Tuning a nanobody against the S4 domain of a tyrosine-tRNA ligase

The starting design is a nanobody (VHH) modelled against the strands and neighbouring loops of its target, the S4 RNA-binding domain of tyrosine-tRNA ligase from Mesoplasma florum. All structures and binding outcomes here are computed predictions, not laboratory measurements.

Target sequence: TSAIDAIVNVNAASSKREAREFINAKAISFNDVAVQDENMLLSEIKTIKNNKIIVKKGKKKYYLLEIK

Starting nanobody: EVQLLESGGGLVQPGGSLRLSCAASGFTYDDYFESWVRQAPGKGPEWVSGIFVDDGSTYYARSVKGRFTISRDNSKNTLYLQMNSLRAEDTAVYYCARRKAKTGELNDPGYFDYRGQGTLVTVSS

Structure prediction before any mutation:
């Protein structure tokens, strides 16, 4: 599962294009780690606990992502 | 039927500390995500911190990380927020909230199943 797909799945972005724009603007963090690469996969995140990720968009928007 | 009761708010100077409590009546569910959410006057709700009941793992908004600590006493079914190094921008009504953990937007007031009446924290000189 890609970072782009995850961002759309939690409704942090309305499209993959918008998700890419947020990543390129460095507006996205997963568990306090900024997403640097739009091609990033969730399997690369070492801080995941119990299939849960806290997604931050911009300054104050937060989402819970549950990985199946 | 299930009630959440927040307490511990008050007036405090910048740099000060407060400890918020949230006592829950009713059942404790091990698949719940429990959180503190705050709302400053004229602003939308802001998720502050959360804890997963099943493994105790904790998460924090960037604005409070390092200053606030969420914890839970399972035997008392009580959620806590220790707030240190308080700043004027921390002024808000603080709510505890909980729901079965699932994918969703944490700032959405409809995300959580429960929310108490809130406790006011005022940080002012």
């Amino acid at each position: 599962t890609s970072a782009i797909d995850a961002i759309v799945n939690v409704n942090a972005a309305s499209s993959k294009r918008e998700a890419r724009e947020f990543i390129n603007a460095k507006a996205i963090s997963f568990n306090d780690v900024a997403v640097q690469d739009e091609n990033m996969l969730l399997s690369e995140i070492k801080t995941i606990k119990n299939n849960k990720i806290i997604v931050k968009k911009g300054k104050k928007k937060y989402y819970l992502l549950e990985i199946k | 039927e299930v009630q959440l009761l927040e307490s511990g708010g008050g007036l405090v100077q910048p740099g000060g500390s407060l400890r918020l409590s949230c006592a829950a009546s009713g059942f404790t569910y091990d698949d719940y995500f429990e959180s503190w959410v705050r709302q400053a006057p004229g602003k939308g709700p802001e998720w502050v911190s959360g804890i997963f009941v099943d493994d105790g793992s904790t998460y924090y908004a960037r604005s409070v990380k390092g200053r606030f600590t969420i914890s839970r006493d399972n035997s008392k079914n009580t959620l806590y927020l220790q707030m240190n190094s308080l700043r004027a921008e921390d002024t808000a009504v603080y709510y505890c909230a909980r729901r079965k953990a699932k994918t969703g937007e944490l700032n959405d007031p409809g995300y959580f199943d429960y929310r108490g009446q809130g406790t006011l924290v005022t940080v002012s000189s």

Residues are numbered sequentially along each chain, not by an antibody scheme. The binder's CDR3 loop lies along a target strand, with G104 and L106 making main-chain hydrogen bonds to target L64 and Y62. Around them, binder T103, E105 and N107 meet the same strand, and T103 also reaches V10 in a target helix.

In the other binder loops, F33 and F52 rest on target L64, D55 hydrogen-bonds to target N50, and Y59 covers target I54. The framework takes part too: its W47, A61 and R62 gather around target Y62, its E46 lies against target K60, and its K65 forms a salt bridge with target D32. Each variant is built on, and compared with, the best design so far, called the working design.

1. E105A shortens a CDR3 glutamate that lies against target Y63. The variant comes out far behind in the prediction, and the binder no longer settles into a reliable pose. Glutamate has a short hydrocarbon stem that can rest on an aromatic ring, as well as a charged tip, and alanine probably offers too little to replace them.

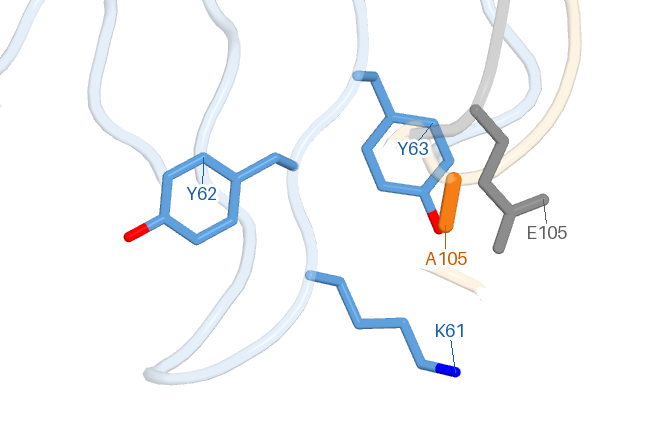
Binder mutation E105A beside target K61, Y62 and Y63, with the old side chain gray, the new one orange and target residues blue. Throughout, dashed lines are the polar contacts of just the one model drawn; the description keeps to bonds found in a majority of the models.

2. T103F and E105V change CDR3 together. The threonine touches target V10 and L65 and hydrogen-bonds to the backbone of target E66, while the glutamate rests on target Y63. The prediction puts this pair far behind, with no dependable placement on the target. Phenylalanine lacks the threonine's hydroxyl and valine lacks the glutamate's reach, so either could be responsible.

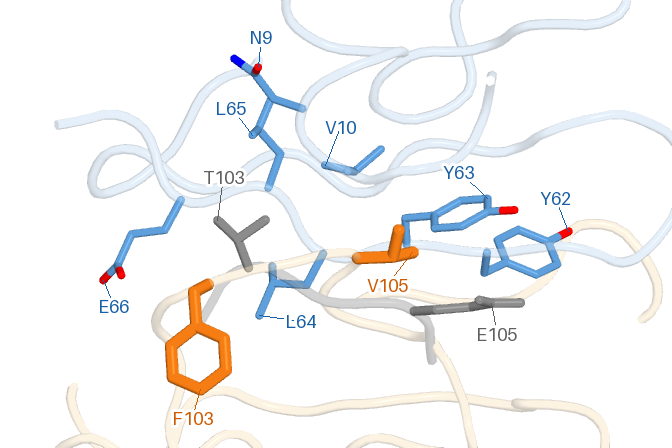
T103F and E105V laid onto the earlier pose, near target V10 and Y62 through E66.

3. N107F puts an aromatic ring in place of a CDR3 asparagine that hydrogen-bonds to the backbone of target Y62. It lands far behind. The ring only grazes target K60. Elsewhere, binder D54 gains a salt bridge to target K52, but binder F33, E46 and A61 lose their packing. In this setting, the ring seems to shift the binder without finding a surface to lie on.

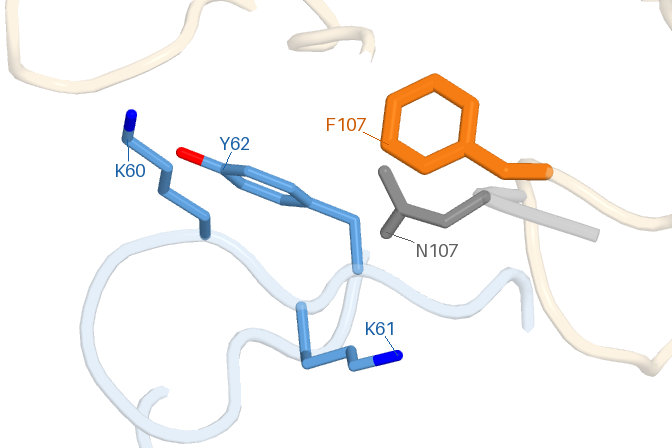
N107F with target K60, K61 and Y62.

4. K100R exchanges one positive side chain for another at a CDR3 position with no lasting target contact. The prediction comes out about level, and the working design stays as it is. Arginine finds no steady partner either, which probably explains why the swap matters so little.

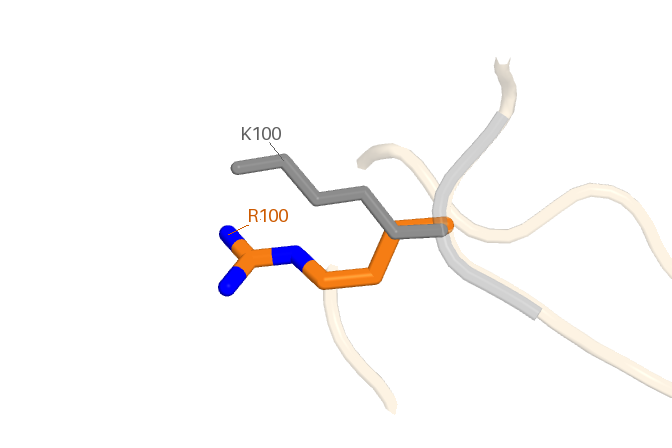
K100R, with no target residue near enough to draw.

5. Y59L replaces the CDR2 tyrosine over target I54, and L106M replaces the CDR3 leucine nestled against target Y62, Y63 and L64. Together they come out behind. Methionine keeps the leucine's contacts, including the main-chain bond, and binder L59 touches target I48 and I54. CDR2 picks up target K49, while binder F33 and F52 leave target L64 and binder W47 leaves target I54. That lost packing may outweigh the gains, though neither mutation can be singled out.

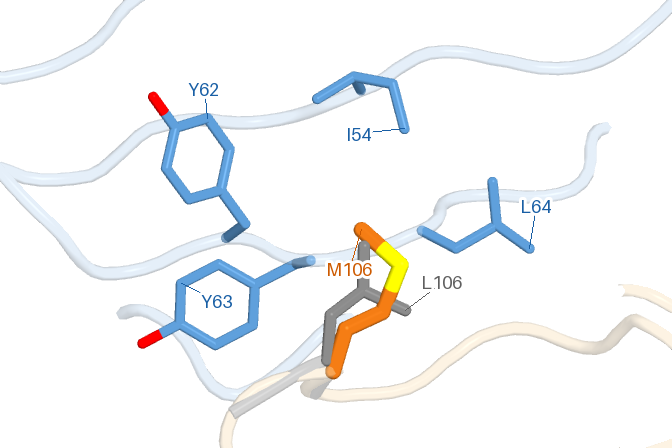
L106M among target I54, Y62, Y63 and L64.

6. K100R returns alongside N107G, pairing a position that has no steady contact with the asparagine bonded to the backbone of target Y62. This variant finishes about even and is not kept. Glycine just brushes target Y62, binder E105 gains a salt bridge to target K61, and binder F33 comes off target L64. The asparagine's hydrogen bond appears dispensable, perhaps because the new charge pair compensates.

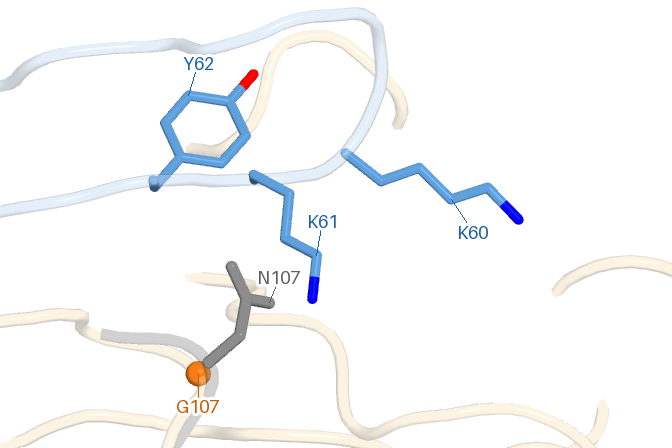
N107G next to target K60, K61 and Y62.

7. D54Y in CDR2 and Y111W in CDR3 enlarge residues that only skim target N50 and L64, respectively. The pair falls behind in the prediction. Both new rings now sit against those same partners, and binder A101 meets target K52. The added contact does not explain the result, although losing a negative charge near the target's lysines is one possible cost.

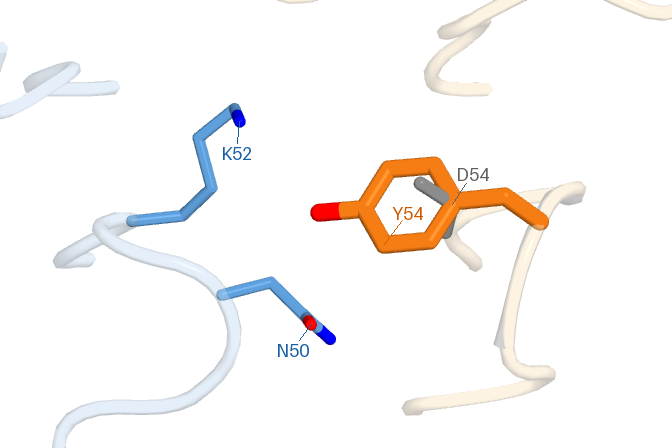
D54Y beside target N50 and K52.

8. A101N and G104N put two asparagines into CDR3. The alanine lightly touches target K52, L64 and E66, and the glycine pairs its backbone with that of target L64. This variant comes out far behind, and its position on the target is uncertain. A side chain at binder position 104 may disturb a loop shape that suits glycine, but A101N could contribute as well.

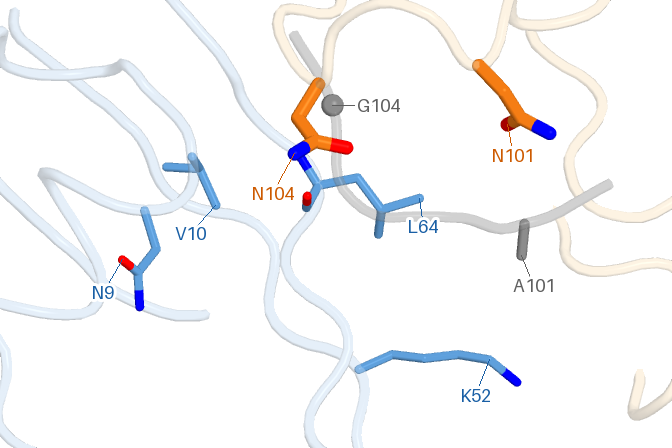
G104N and A101N with target N9, V10, K52 and L64.

9. D54Y now comes with Y111D, again changing the binder residues at the fringes of target N50 and L64. The prediction places it far behind. Binder Y54 rests on target N50, D111 has no stable partner, and binder F33, E46 and W47 lose packing, despite new contacts for F52 and E105. Since the Y111W version suffers less, a small charged residue seems to suit position 111 less than an aromatic one.

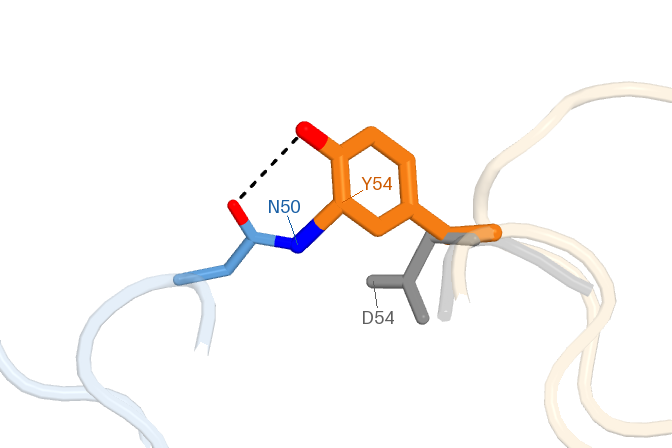
D54Y near target N50, with the old binder laid onto the new pose.

10. K102R and P109L alter a CDR3 lysine that grazes target L64 and E66 and a proline with no steady target contact. The variant comes out ahead and becomes the working design. Arginine makes the same glancing contacts, and leucine makes no lasting ones, so the interface offers no clear explanation. Replacing the rigid proline might let the loop relax, but the two effects cannot be separated.

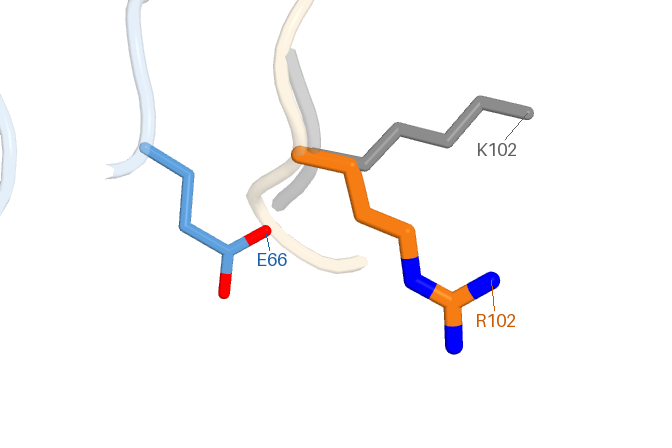
K102R beside target E66.

11. R99G and F112Y change opposite ends of CDR3, where neither residue holds on to the target. This pair moves ahead in the prediction, and both mutations are carried forward. The new residues also stay out of the interface, yet it rearranges. Binder F52 and D55 settle against target K49 and binder D54 forms a salt bridge to it, while binder F33 and F52 release target L64 and binder W47 releases target I54. An indirect effect through loop shape is plausible. The same shift appears in variant 5, however, so reaching target K49 is no guarantee of improvement.

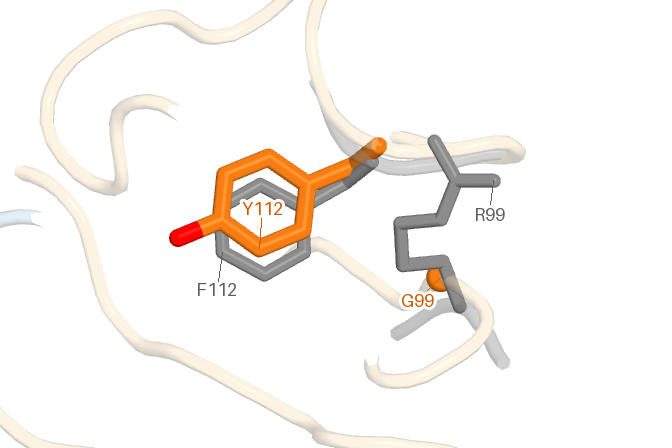
R99G and F112Y, with no target residue close enough to show.

12. T103L and L106M modify the CDR3 stretch along the target strand. The threonine now touches target V10 and bonds to the backbone of target E66, and the leucine lies across target Y62 through L64. The result trails the working design. Binder L103 keeps the V10 contact but loses the hydrogen bond, while M106 retains its predecessor's contacts and adds target I54. The missing hydroxyl is a likely cost, though methionine may share the blame.

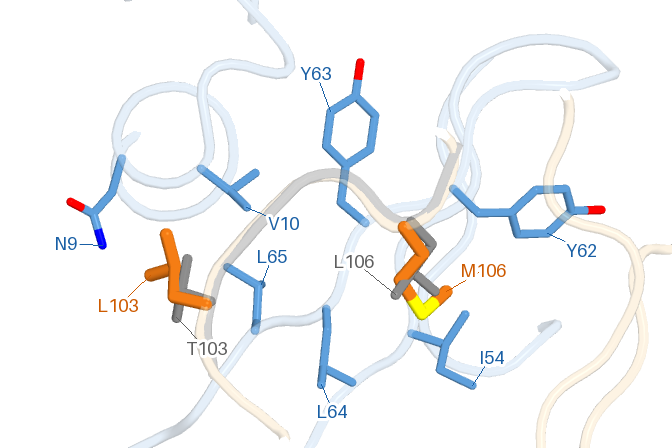
L106M and T103L with target V10, I54 and Y62 through L65.

13. T103V and Y111F each remove a hydroxyl, from the threonine at target V10 and E66 and from the tyrosine that skims target L64. The variant drops far behind. Valine touches target V10 and L65 without bonding to E66, and binder F111 remains peripheral. CDR2 lets go of target K49 as some earlier packing returns. Valine is nearly the shape of threonine, which suggests that the hydrogen bond matters, although Y111F is not tested alone.

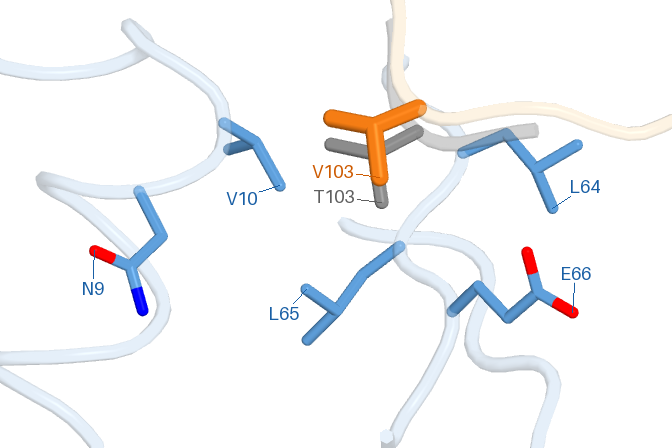
T103V among target N9, V10, L64, L65 and E66.

14. G104D and L106K introduce charges at the CDR3 residues that pair with the backbones of target L64 and Y62. They come out far behind in the prediction, leaving no trustworthy pose. Burying charges against the target's leucine and tyrosines is probably costly, and giving up glycine may also strain the loop.

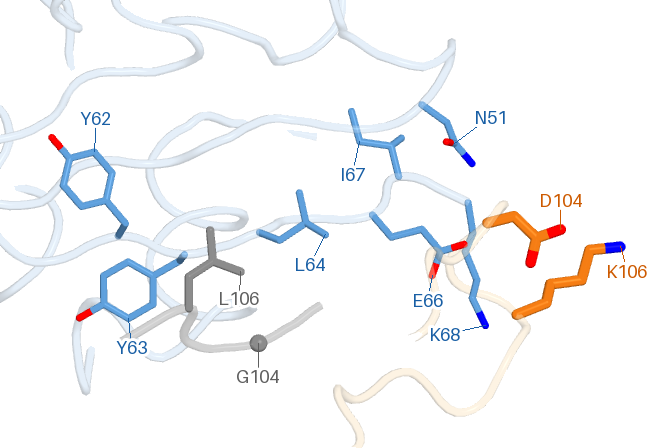
L106K and G104D laid onto the earlier pose, near target Y62, Y63, L64 and E66.

15. G104Y, on its own, adds a large ring to the glycine paired with target L64. It finishes far behind. The main-chain bond survives and the ring even rests on that leucine, but binder F52 and D54 lose target K49 and binder Y59 loses target I48, while older packing returns. Making room for a side chain here seems to change how the rest of the binder sits.

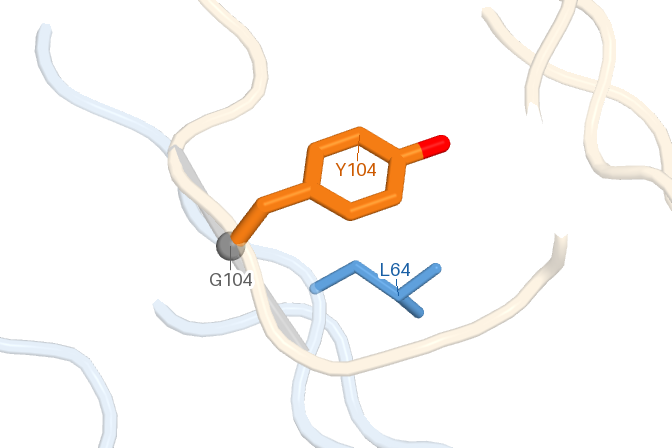
G104Y against target L64.

16. N107F is made again, now in a working design whose asparagine hydrogen-bonds to the backbones of target K60 and Y62. This time it comes out ahead and is kept. The ring lies against target K61, Y62 and Y63, where a lysine's hydrocarbon stem and aromatic neighbours offer a suitable surface. The only sequence differences from variant 3 are the four CDR3 mutations adopted since, which presumably position the loop so that the ring can reach this patch.

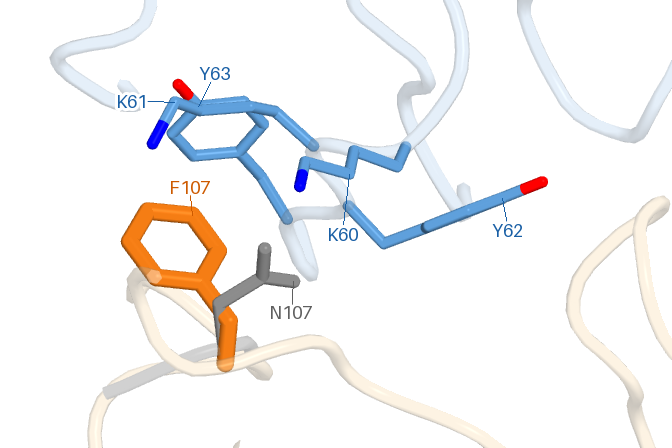
N107F with target K60, K61, Y62 and Y63.

17. Y59W enlarges the CDR2 tyrosine on target I48 and I54, and G104R replaces the glycine bonded to target L64. The prediction leaves this variant far behind. Arginine preserves the main-chain bond, tryptophan trades target I48 for N31, and CDR2 slips from target K49 toward N50 and L64. The resemblance to G104Y points to position 104, without clearing the tryptophan.

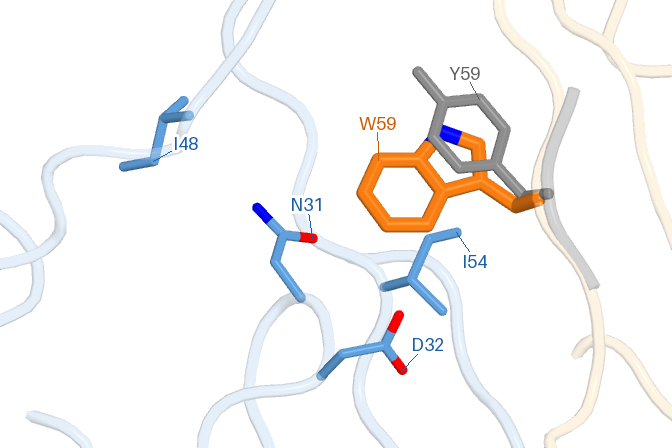
Y59W with target N31, D32, I48 and I54.

18. F52E puts an acid in place of the CDR2 ring lying on target K49 and K52, while F107Y adds a hydroxyl to the ring on target K61 through Y63. The combination comes out behind. Binder E52 forms a salt bridge with target K52 and a hydrogen bond to target N50, but binder D54 and D55 lose their bridges to target K49, and Y107 loses target Y62. The new charge pair apparently does not repay these losses, and either mutation may contribute.

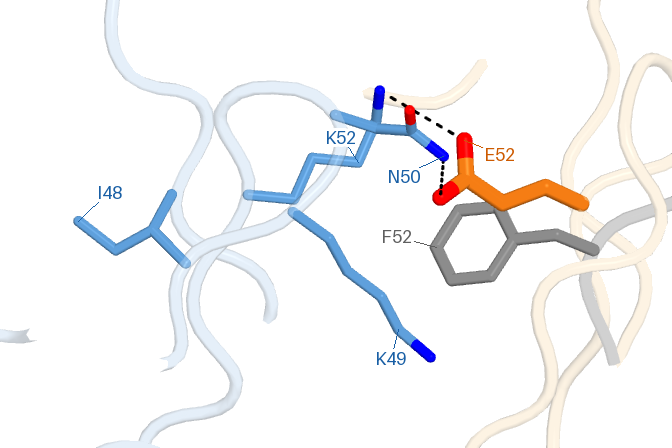
F52E beside target I48, K49, N50 and K52.

19. D54G removes the CDR2 aspartate side chain that forms a salt bridge with target K49. It falls behind in the prediction. Glycine has no steady partner, and binder F52 and D55 also lose target K49, with D55 bonding to target N50 instead. The aspartate probably helps hold its neighbours around the lysine as well as supplying its own charge.

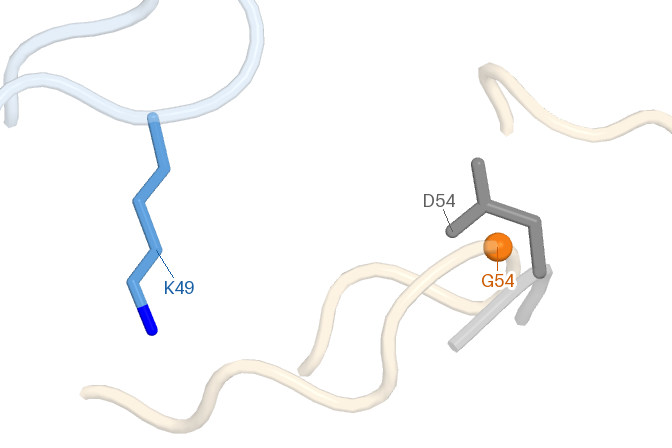
D54G near target K49.

The best design overall is variant 16, which carries R99G, K102R, N107F, P109L and F112Y. It comes out far ahead of the starting design in the prediction, with a confidently modelled interface. All five mutations lie in CDR3, and only F107 makes firm contact with the target.

Final nanobody: EVQLLESGGGLVQPGGSLRLSCAASGFTYDDYFESWVRQAPGKGPEWVSGIFVDDGSTYYARSVKGRFTISRDNSKNTLYLQMNSLRAEDTAVYYCARGKARTGELFDLGYYDYRGQGTLVTVSS

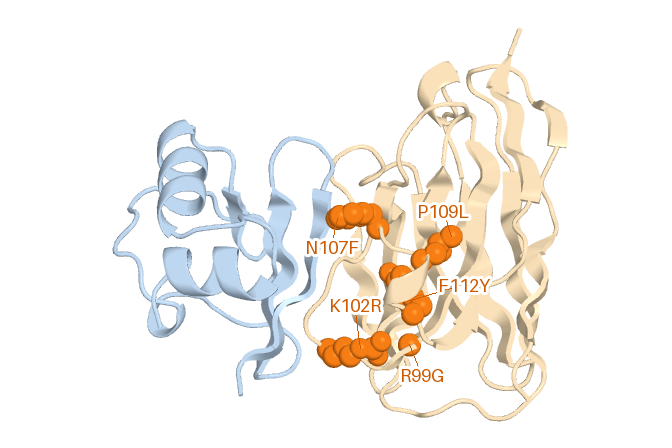
The final complex, with the target pale blue, the binder pale orange and side chains that differ from the start as orange spheres.

For this target, the predictions favor a CDR3 that pairs with the strand from target K61 to E66. On the binder, that means glycine at 104 and leucine at 106 for the main-chain pairing, threonine at 103 to combine packing with a hydrogen bond, and glutamate at 105 to reach target Y63 and N11. Phenylalanine at 107 adds packing on target K61 through Y63, but helps only once the surrounding loop has changed.

Beside that strand, the favored design surrounds target K49 with an aromatic residue at binder position 52 and aspartates at 54 and 55, while binder Y59 covers target I48 and I54. Framework residues complete the surface at target K60, Y62 and D32.

The predictions disfavor adding a side chain at binder position 104, trimming E105 or removing the acid at 54. Variants that lose the hydroxyl at 103 or replace F52, Y59, L106 or Y111 also fall behind, though that evidence comes from paired mutations. A new local contact often comes with losses elsewhere, so the favored side chains are those that fit while leaving the strand pairing and the neighbouring CDR2 contacts in place.